An exposed tyrosine on a β-strand of Immunity protein 22, from Enterobacteriaceae, offered a flat aromatic surface among charged neighbours. This protein was the target, and the binder was a 122-residue nanobody.

Target sequence: MSRDFSVYLHAAKMPAPPAWRAEIKQQGFACDLDDDFDPLTFSGFLPCPVEEKISGFEYYARELDDDDFAELDGVQPFNYSITFCAGSRPAETMAALAAASCLAKLSGGVLYDFYSGEMILAEHAVEWAKSQTA

Starting nanobody: QLQLVESGGGLVQAGGSLRLSCTASGFNRLAGWFRQGPGKEREFVASIIWVAGVKYYADSVKGRFTISRDNAKNTLYLQMNSLKSEDTAVYYCATSKSISSNYDDENDYDYWGKGTRVTVSS

The two are predicted to dock like this:
């Protein structure tokens, strides 16, 4: 089953990709984020191999607008959205969970799970993500 | 079976505006609008990545048409401003289970509505 997540954050708090990659590894996730991209402008498939197997997710970065604020509570006061769209394979879901949760933690943002409708705060994001991959 | 129902079509004078709606039991990851004018093949108008909100437009409608969605109402919209006679067509909404690099290719869309007719008079 495909899984989709968004992280809402302040663009000024976006971590550098190498720091993001390092946090994913430090938290014990078994995926290796490709860190050669501009996290505020990149769009497309972002590789994140899992145990040296091909994995990753579709990545979308954009500024938040009035439609976003009208649809979801808790998106204010943030100004930016990173959306992770994982395919149906478990490795793809794990890569997206690892990347999204560590981004939320590093940026002080919030993680939104489109499947459950749950908004997860930065201090809980990594623990929550690990509970989803059990 | 996913069913899509378009509405909001009609007769409008050139320079006018219309808002099309498409309701469904649920939209998939890619949703869009296509149109087919008299004697023409069906062509891409606009699409949106449902969860991400990223929007794409055909060059012929950029700046005049706006795609949007309301997740709570399971509704896709197309706001059409500054309408021209060449916008006369049957407008179809469509959705796809997967995100595709070919967001403008009708063959990548899995489910289609029956269409709503828009006629722009000069």
């Amino acid at each position: 089953m495909s899984r989709d997540f968004s992280v809402y954050l302040h663009a000024a708090k976006m971590p550098a990709p190498p720091a993001w990659r390092a946090e994913i590894k430090q938290q014990g996730f078994a995926c290796d984020l490709d860190d050669d991209f501009d996290p505020l402008t990149f769009s497309g498939f972002l590789p994140c191999p899992v145990e040296e197997k091909i994995s990753g997710f579709e990545y979308y970065a954009r500024e938040l607008d009035d439609d976003d604020f009208a649809e979801l509570d808790g998106v204010q006061p943030f100004n930016y959205s990173i959306t992770f769209c994982a395919g149906s394979r478990p490795a793809e879901t794990m890569a997206a969970l690892a990347a999204a949760s560590c981004l939320a933690k590093l940026s002080g943002g919030v993680l939104y799970d489109f499947y459950s409708g749950e908004m997860i705060l930065a201090e809980h994001a990594v623990e929550w993500a690990k509970s989803q991959t059990a | 079976q996913l069913q899509l129902v378009e509405s909001g079509g009609g007769l409008v004078q050139a320079g006018g505006s219309l808002r099309l709606s498409c309701t469904a039991s649920g939209f998939n990851r890619l949703a869009g609008w296509f149109r087919q004018g008299p004697g023409k093949e069906r062509e891409f108008v606009a699409s949106i990545i449902w969860v991400a909100g990223v929007k794409y437009y055909a060059d012929s409608v950029k700046g005049r048409f706006t795609i949007s969605r309301d997740n709570a109402k399971n509704t896709l919209y197309l706001q059409m401003n500054s309408l021209k006679s060449e916008d006369t067509a049957v407008y179809y909404c469509a959705t796809s289970k997967s995100i595709s690099s070919n967001y403008d290719d009708e063959n990548d869309y899995d489910y289609w509505g029956k269409g709503t007719r828009v006629t722009v008079s000069s």

All structures and binding outcomes here were predicted, with no experimental measurement behind them. Numbering runs sequentially along each chain rather than by an antibody scheme.

Initially, binder I49, A52, V54 and I99 lay against that tyrosine, target Y60, while binder V51 rested on target D4 and F114. Binder R29, K55 and R69 formed salt bridges with target D4, D67 and E71, respectively. Each round altered the reference, meaning the best design up to that point.

## Round 1: positions 51, 99 and 107

V51S+I99Y+N107S was predicted to enhance affinity greatly over the starting design, and became the reference. Serine kept valine's contacts with target D4 and F114 and added a hydrogen bond to D4, plausibly because a hydroxyl suits a carboxylate better than a methyl group does. Binder N71 gained hydrogen bonds to target Y112 and the F114 backbone, and also packed against F114.

There were losses too. Binder Y99 only grazed target Y60, whereas isoleucine had covered Y60 and C85, and binder V54 slipped away from Y60. Position 107 made no lasting contact in either form. No single change could be credited.

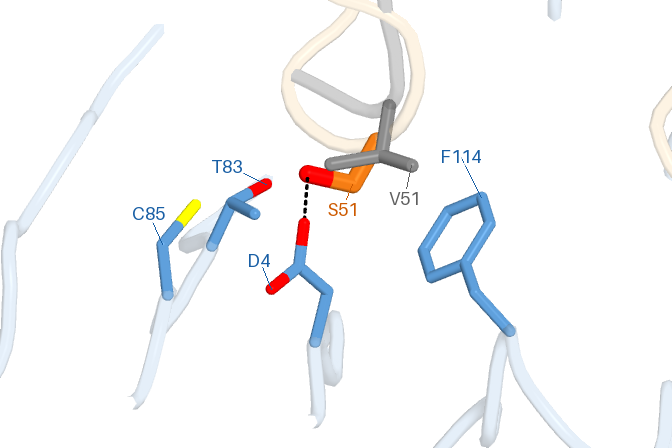
V51S beside target D4 and F114, with the old side chain gray, the new one orange and target residues blue. Throughout, dashed lines are the polar contacts of just the one model drawn; the discussion ignores those that don't recur across predictions.

## Round 2: positions 50, 51 and 52

When W50F+S51M+A52Y was made, predicted binding fell sharply, leaving no reliable model of the complex. Binder A52 had fitted against target Y60 and T83, where a tyrosine may have lacked room. Methionine also removed the hydroxyl that had bonded to target D4.

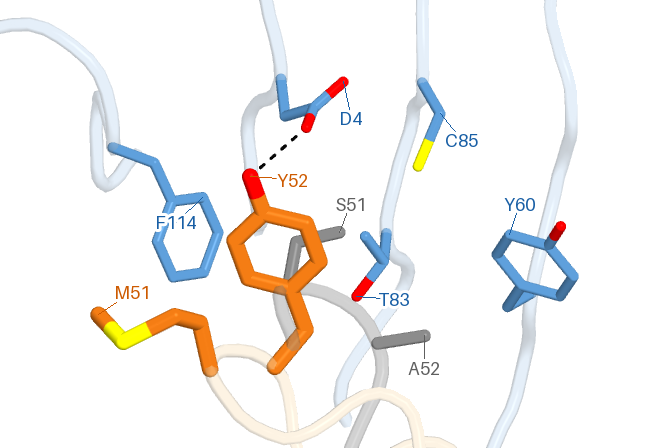
A52Y and S51M near target D4, Y60, T83 and F114.

## Round 3: positions 50 and 54

Grafting W50V+V54Y onto the reference greatly loosened its predicted grip. Binder W50 had only brushed target F114, as V54 had target Y60 and R62. Such light contacts did not explain the loss.

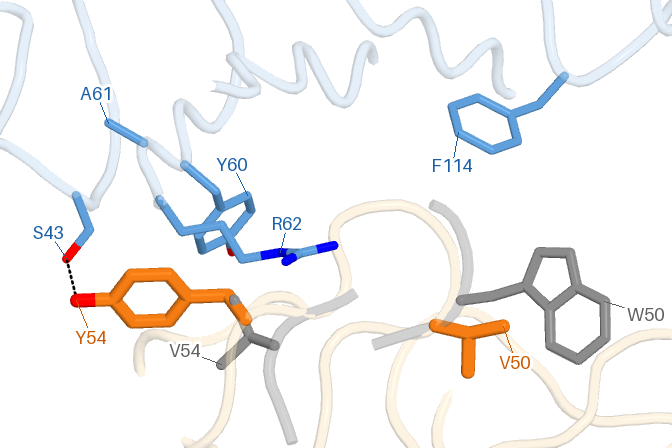
V54Y and W50V with target Y60, R62 and F114.

## Round 4: positions 51, 99 and 108

Modelling suggested that S51V+Y99A+D108F loosened binding severely. Valine could not donate serine's hydrogen bond to target D4, and alanine offered little surface toward target Y60. Binder D108 had had no regular partner on the target.

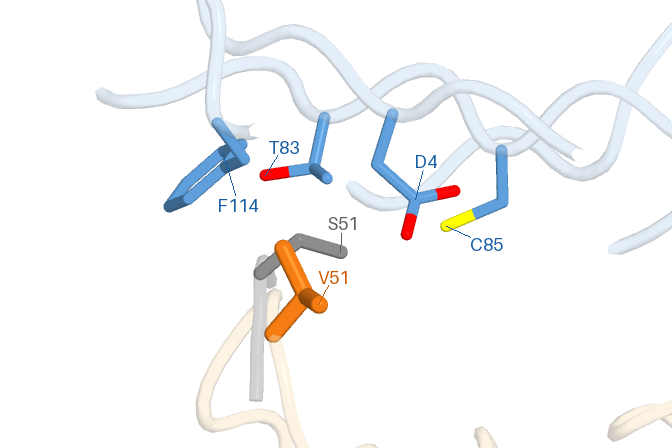
S51V among target D4, T83, C85 and F114.

## Round 5: positions 51 and 99

The S51V+Y99P form was predicted to grip far less tightly. The hydroxyl facing target D4 was again removed. Yet the starting design had docked with V51, so valine alone seemed unlikely to explain the absence of a dependable pose. Proline, which restricts the backbone, may have distorted the loop around binder position 99.

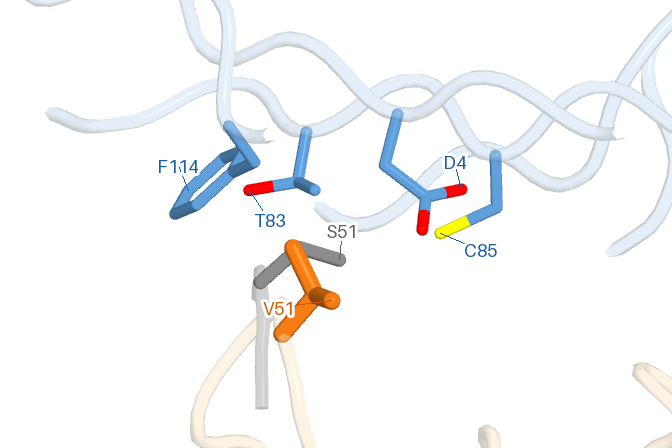
S51V next to target D4 and F114.

## Round 6: positions 29, 49 and 54

With R29N+I49F+V54E, the modelled binder held the target much less firmly. Binder R29 had paired with target D4, lain against C85 and hydrogen-bonded to the A86 backbone; asparagine lacks both its charge and its reach. A bulkier ring at 49 and a charge at 54 may also have suited target Y60 poorly.

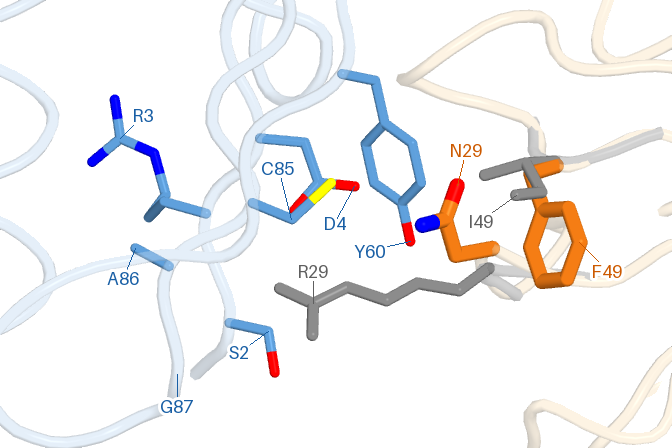
R29N and I49F laid onto the reference pose, near target D4, Y60, C85 and A86.

## Round 7: positions 50, 51 and 53

W50Y+S51Y+G53Y was predicted to reduce affinity greatly. Binder S51 had sat against target D4 and F114, while W50 and G53 had skimmed target F114 and R62, respectively. Replacing two very small residues with aromatic rings probably crowded the loop.

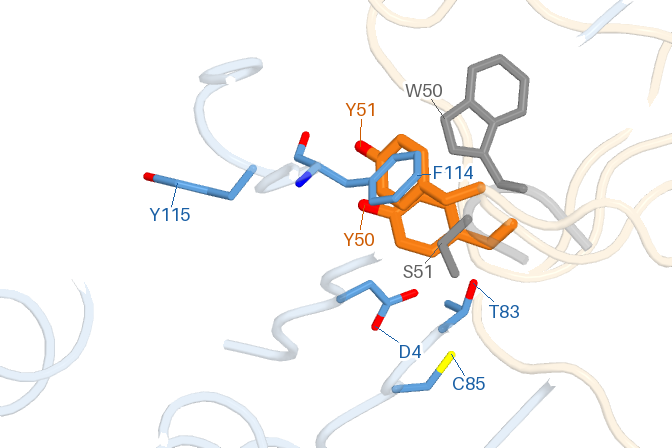
S51Y and W50Y placed on the reference pose, beside target D4, F114 and Y115.

## Round 8: positions 29 and 53

Making R29Y+G53W sent computed binding steeply down. Tyrosine could not replace arginine's salt bridge to target D4. Tryptophan, meanwhile, replaced a glycine near target R62 whose flexibility may have helped the binder loop turn.

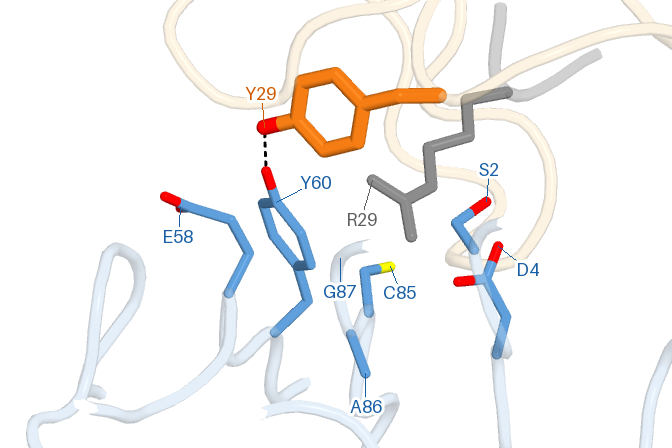
R29Y with target D4, Y60, C85 and A86.

## Round 9: positions 29 and 51

The model indicated that R29K+S51R weakened binding drastically. Lysine retained the positive charge but not the branched guanidinium group, which can serve several partners, such as target D4 and A86. Arginine at 51 might have attracted D4 but was perhaps too large. Complementary charge alone appeared insufficient.

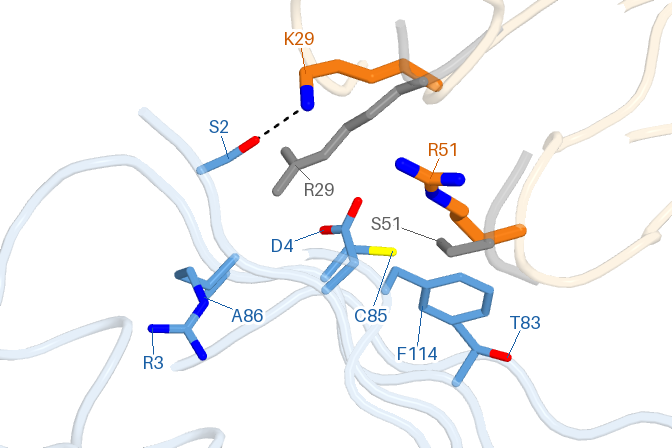
S51R and R29K around target D4, A86 and F114.

## Round 10: positions 51 and 99

The S51A+Y99L form was predicted to grip more tightly and became the reference. Alanine gave up the hydrogen bond to target D4 but still nestled against D4 and F114, so that bond was dispensable in this setting. Leucine packed against target E58, Y60 and C85, where tyrosine had made only glancing contact with Y60. Better coverage by a branched aliphatic side chain was a likely cause, although the two changes were not separated.

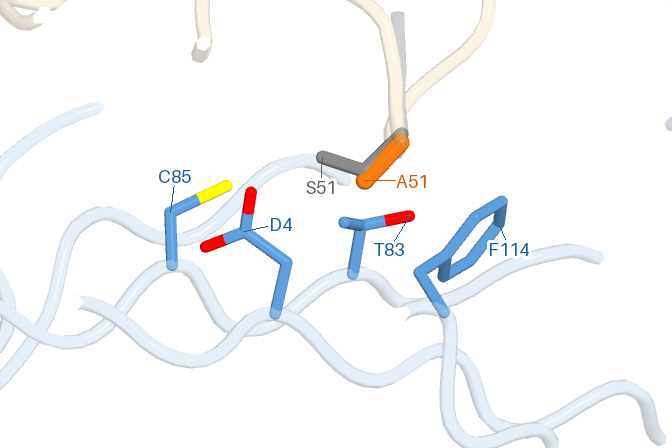
S51A beside target D4, T83, C85 and F114.

## Round 11: positions 52, 53 and 55

With A52L+G53E+K55N, the binder was expected to hold far less firmly. Asparagine removed the charge behind K55's salt bridges to target D67 and E71, while glutamate brought a like charge toward that acidic helix. Leucine may also have overfilled alanine's place against target Y60 and T83.

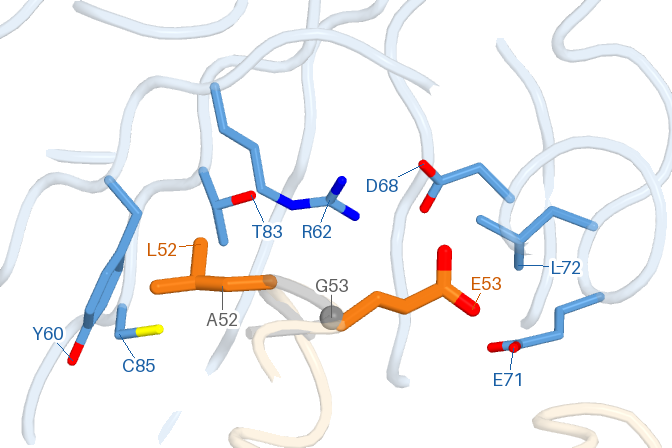
A52L and G53E laid onto the reference pose, near target Y60, R62, E71 and T83.

## Round 12: positions 28 and 31

N28G+A31M was predicted to enhance affinity, and both changes were carried forward. Neither position touched the target consistently, before or after. However, neighbouring binder R29 gained a hydrogen bond to the backbone of target R3, suggesting that the changes acted indirectly by adjusting the loop that presented the arginine.

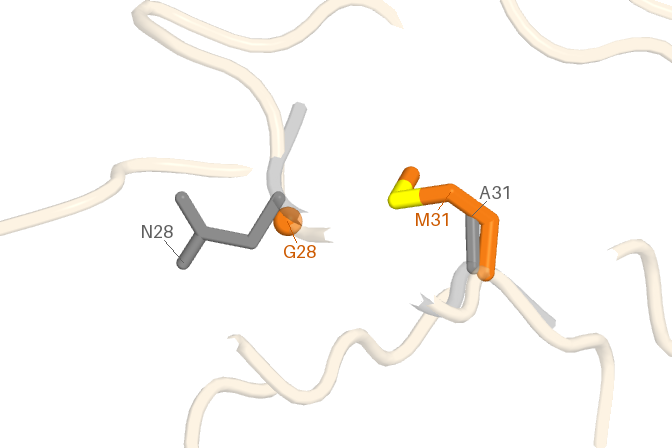
N28G and A31M, with no target residue close enough to be drawn.

## Round 13: positions 29 and 54

Predicted binding dropped sharply when R29N+V54Y was introduced. Binder R29 now engaged target R3, D4, C85 and A86, whereas V54 remained at the fringe of target Y60 and R62. Losing arginine was the obvious suspect, but V54Y had also accompanied the loss in round 3.

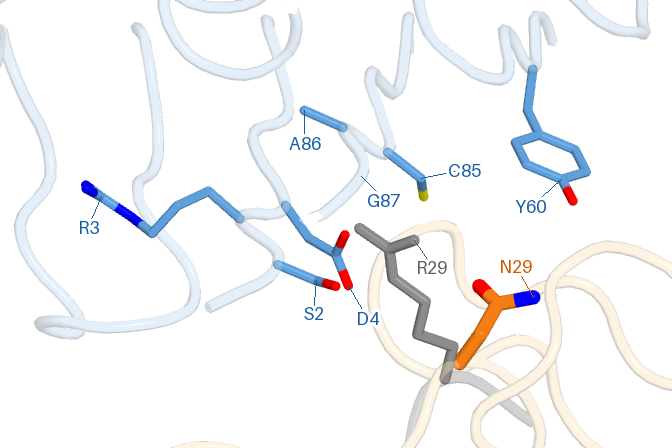
R29N placed on the reference pose, beside target R3, D4, C85 and A86.

## Round 14: positions 52 and 53

Grafting A52L+G53A onto the reference greatly loosened its computed grip, even with K55 retained. Besides meeting target Y60 and T83, binder A52 had hydrogen-bonded through its backbone to target R62. Extra bulk at either position may have prevented this close approach.

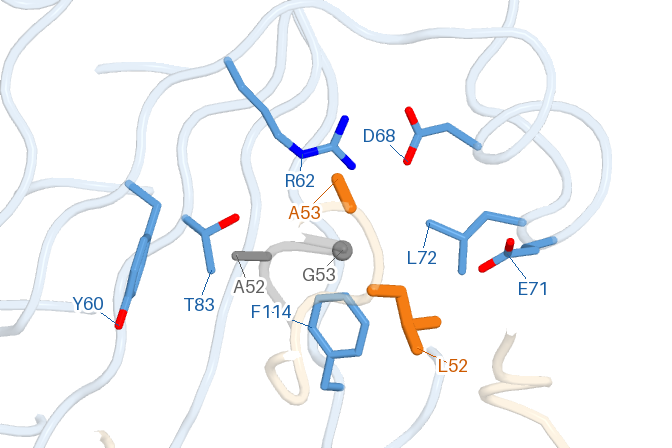
A52L and G53A overlaid on the reference pose, with target Y60, R62 and T83.

## Round 15: positions 29, 49 and 50

Modelling suggested that R29V+I49M+W50L loosened binding greatly. Valine could make none of arginine's polar contacts with target R3, D4 and A86. Binder I49 had leaned on target Y60, and W50 lightly on target F114, but without a trustworthy pose their share in the loss remained unclear.

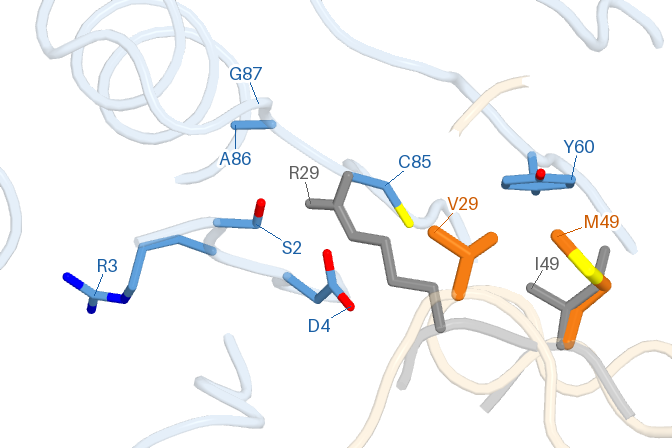
R29V and I49M laid onto the reference pose, near target R3, D4, Y60 and A86.

## Round 16: positions 51, 53 and 55

The A51Q+G53E+K55R form was predicted to grip much less tightly. Arginine could in principle have kept lysine's salt bridges to target D67 and E71. Crowding by glutamine at target D4 and F114, or the replacement of glycine with an acid, seemed likelier causes.

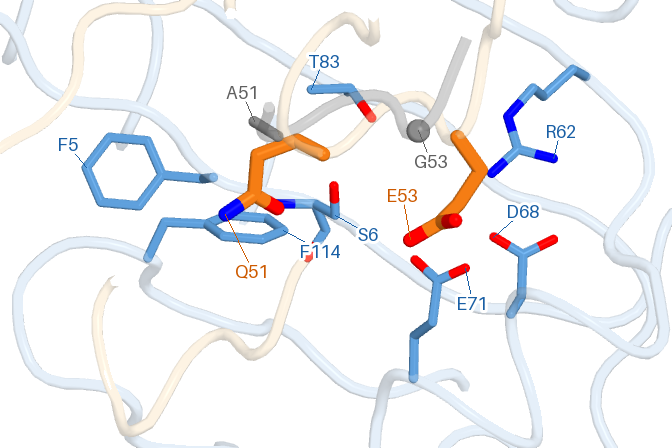
A51Q and G53E placed on the reference pose, with target R62, E71, T83 and F114.

## The resulting design

The best design came from round 12 and was predicted to bind far better than the start. It carried N28G+A31M+V51A+I99L+N107S, and its interface was modelled with confidence.

Final nanobody: QLQLVESGGGLVQAGGSLRLSCTASGFGRLMGWFRQGPGKEREFVASIIWAAGVKYYADSVKGRFTISRDNAKNTLYLQMNSLKSEDTAVYYCATSKSLSSNYDDESDYDYWGKGTRVTVSS

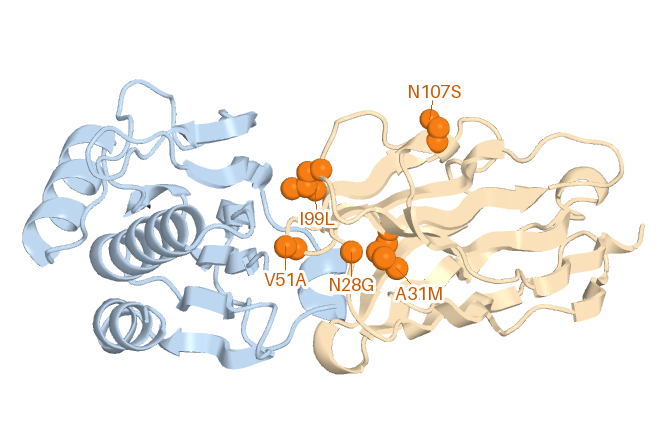
The whole final complex, with the target pale blue, the binder pale orange and side chains that differ from the start as orange spheres.

## What the predictions favored

The predictions favored arginine at binder position 29, pairing with target D4 and reaching the R3 and A86 backbones, with G28 and M31 nearby. They favored aliphatic side chains, binder I49 and L99, over target Y60. Where the chains came close, small residues fared best: alanine or serine at 51, alanine at 52 and glycine at 53. Binder K55 and R69 supplied positive charge for the target's acidic helix, and N71 supplied hydrogen bonds to target Y112 and F114, although R69 and N71 were never varied.

The predictions argued against replacing R29, adding bulk at 51–53, or putting alanine or proline at 99. Every variant that altered I49, W50, V54 or K55 also fared badly. Because changes always came in groups, these preferences remained inferences about individual positions.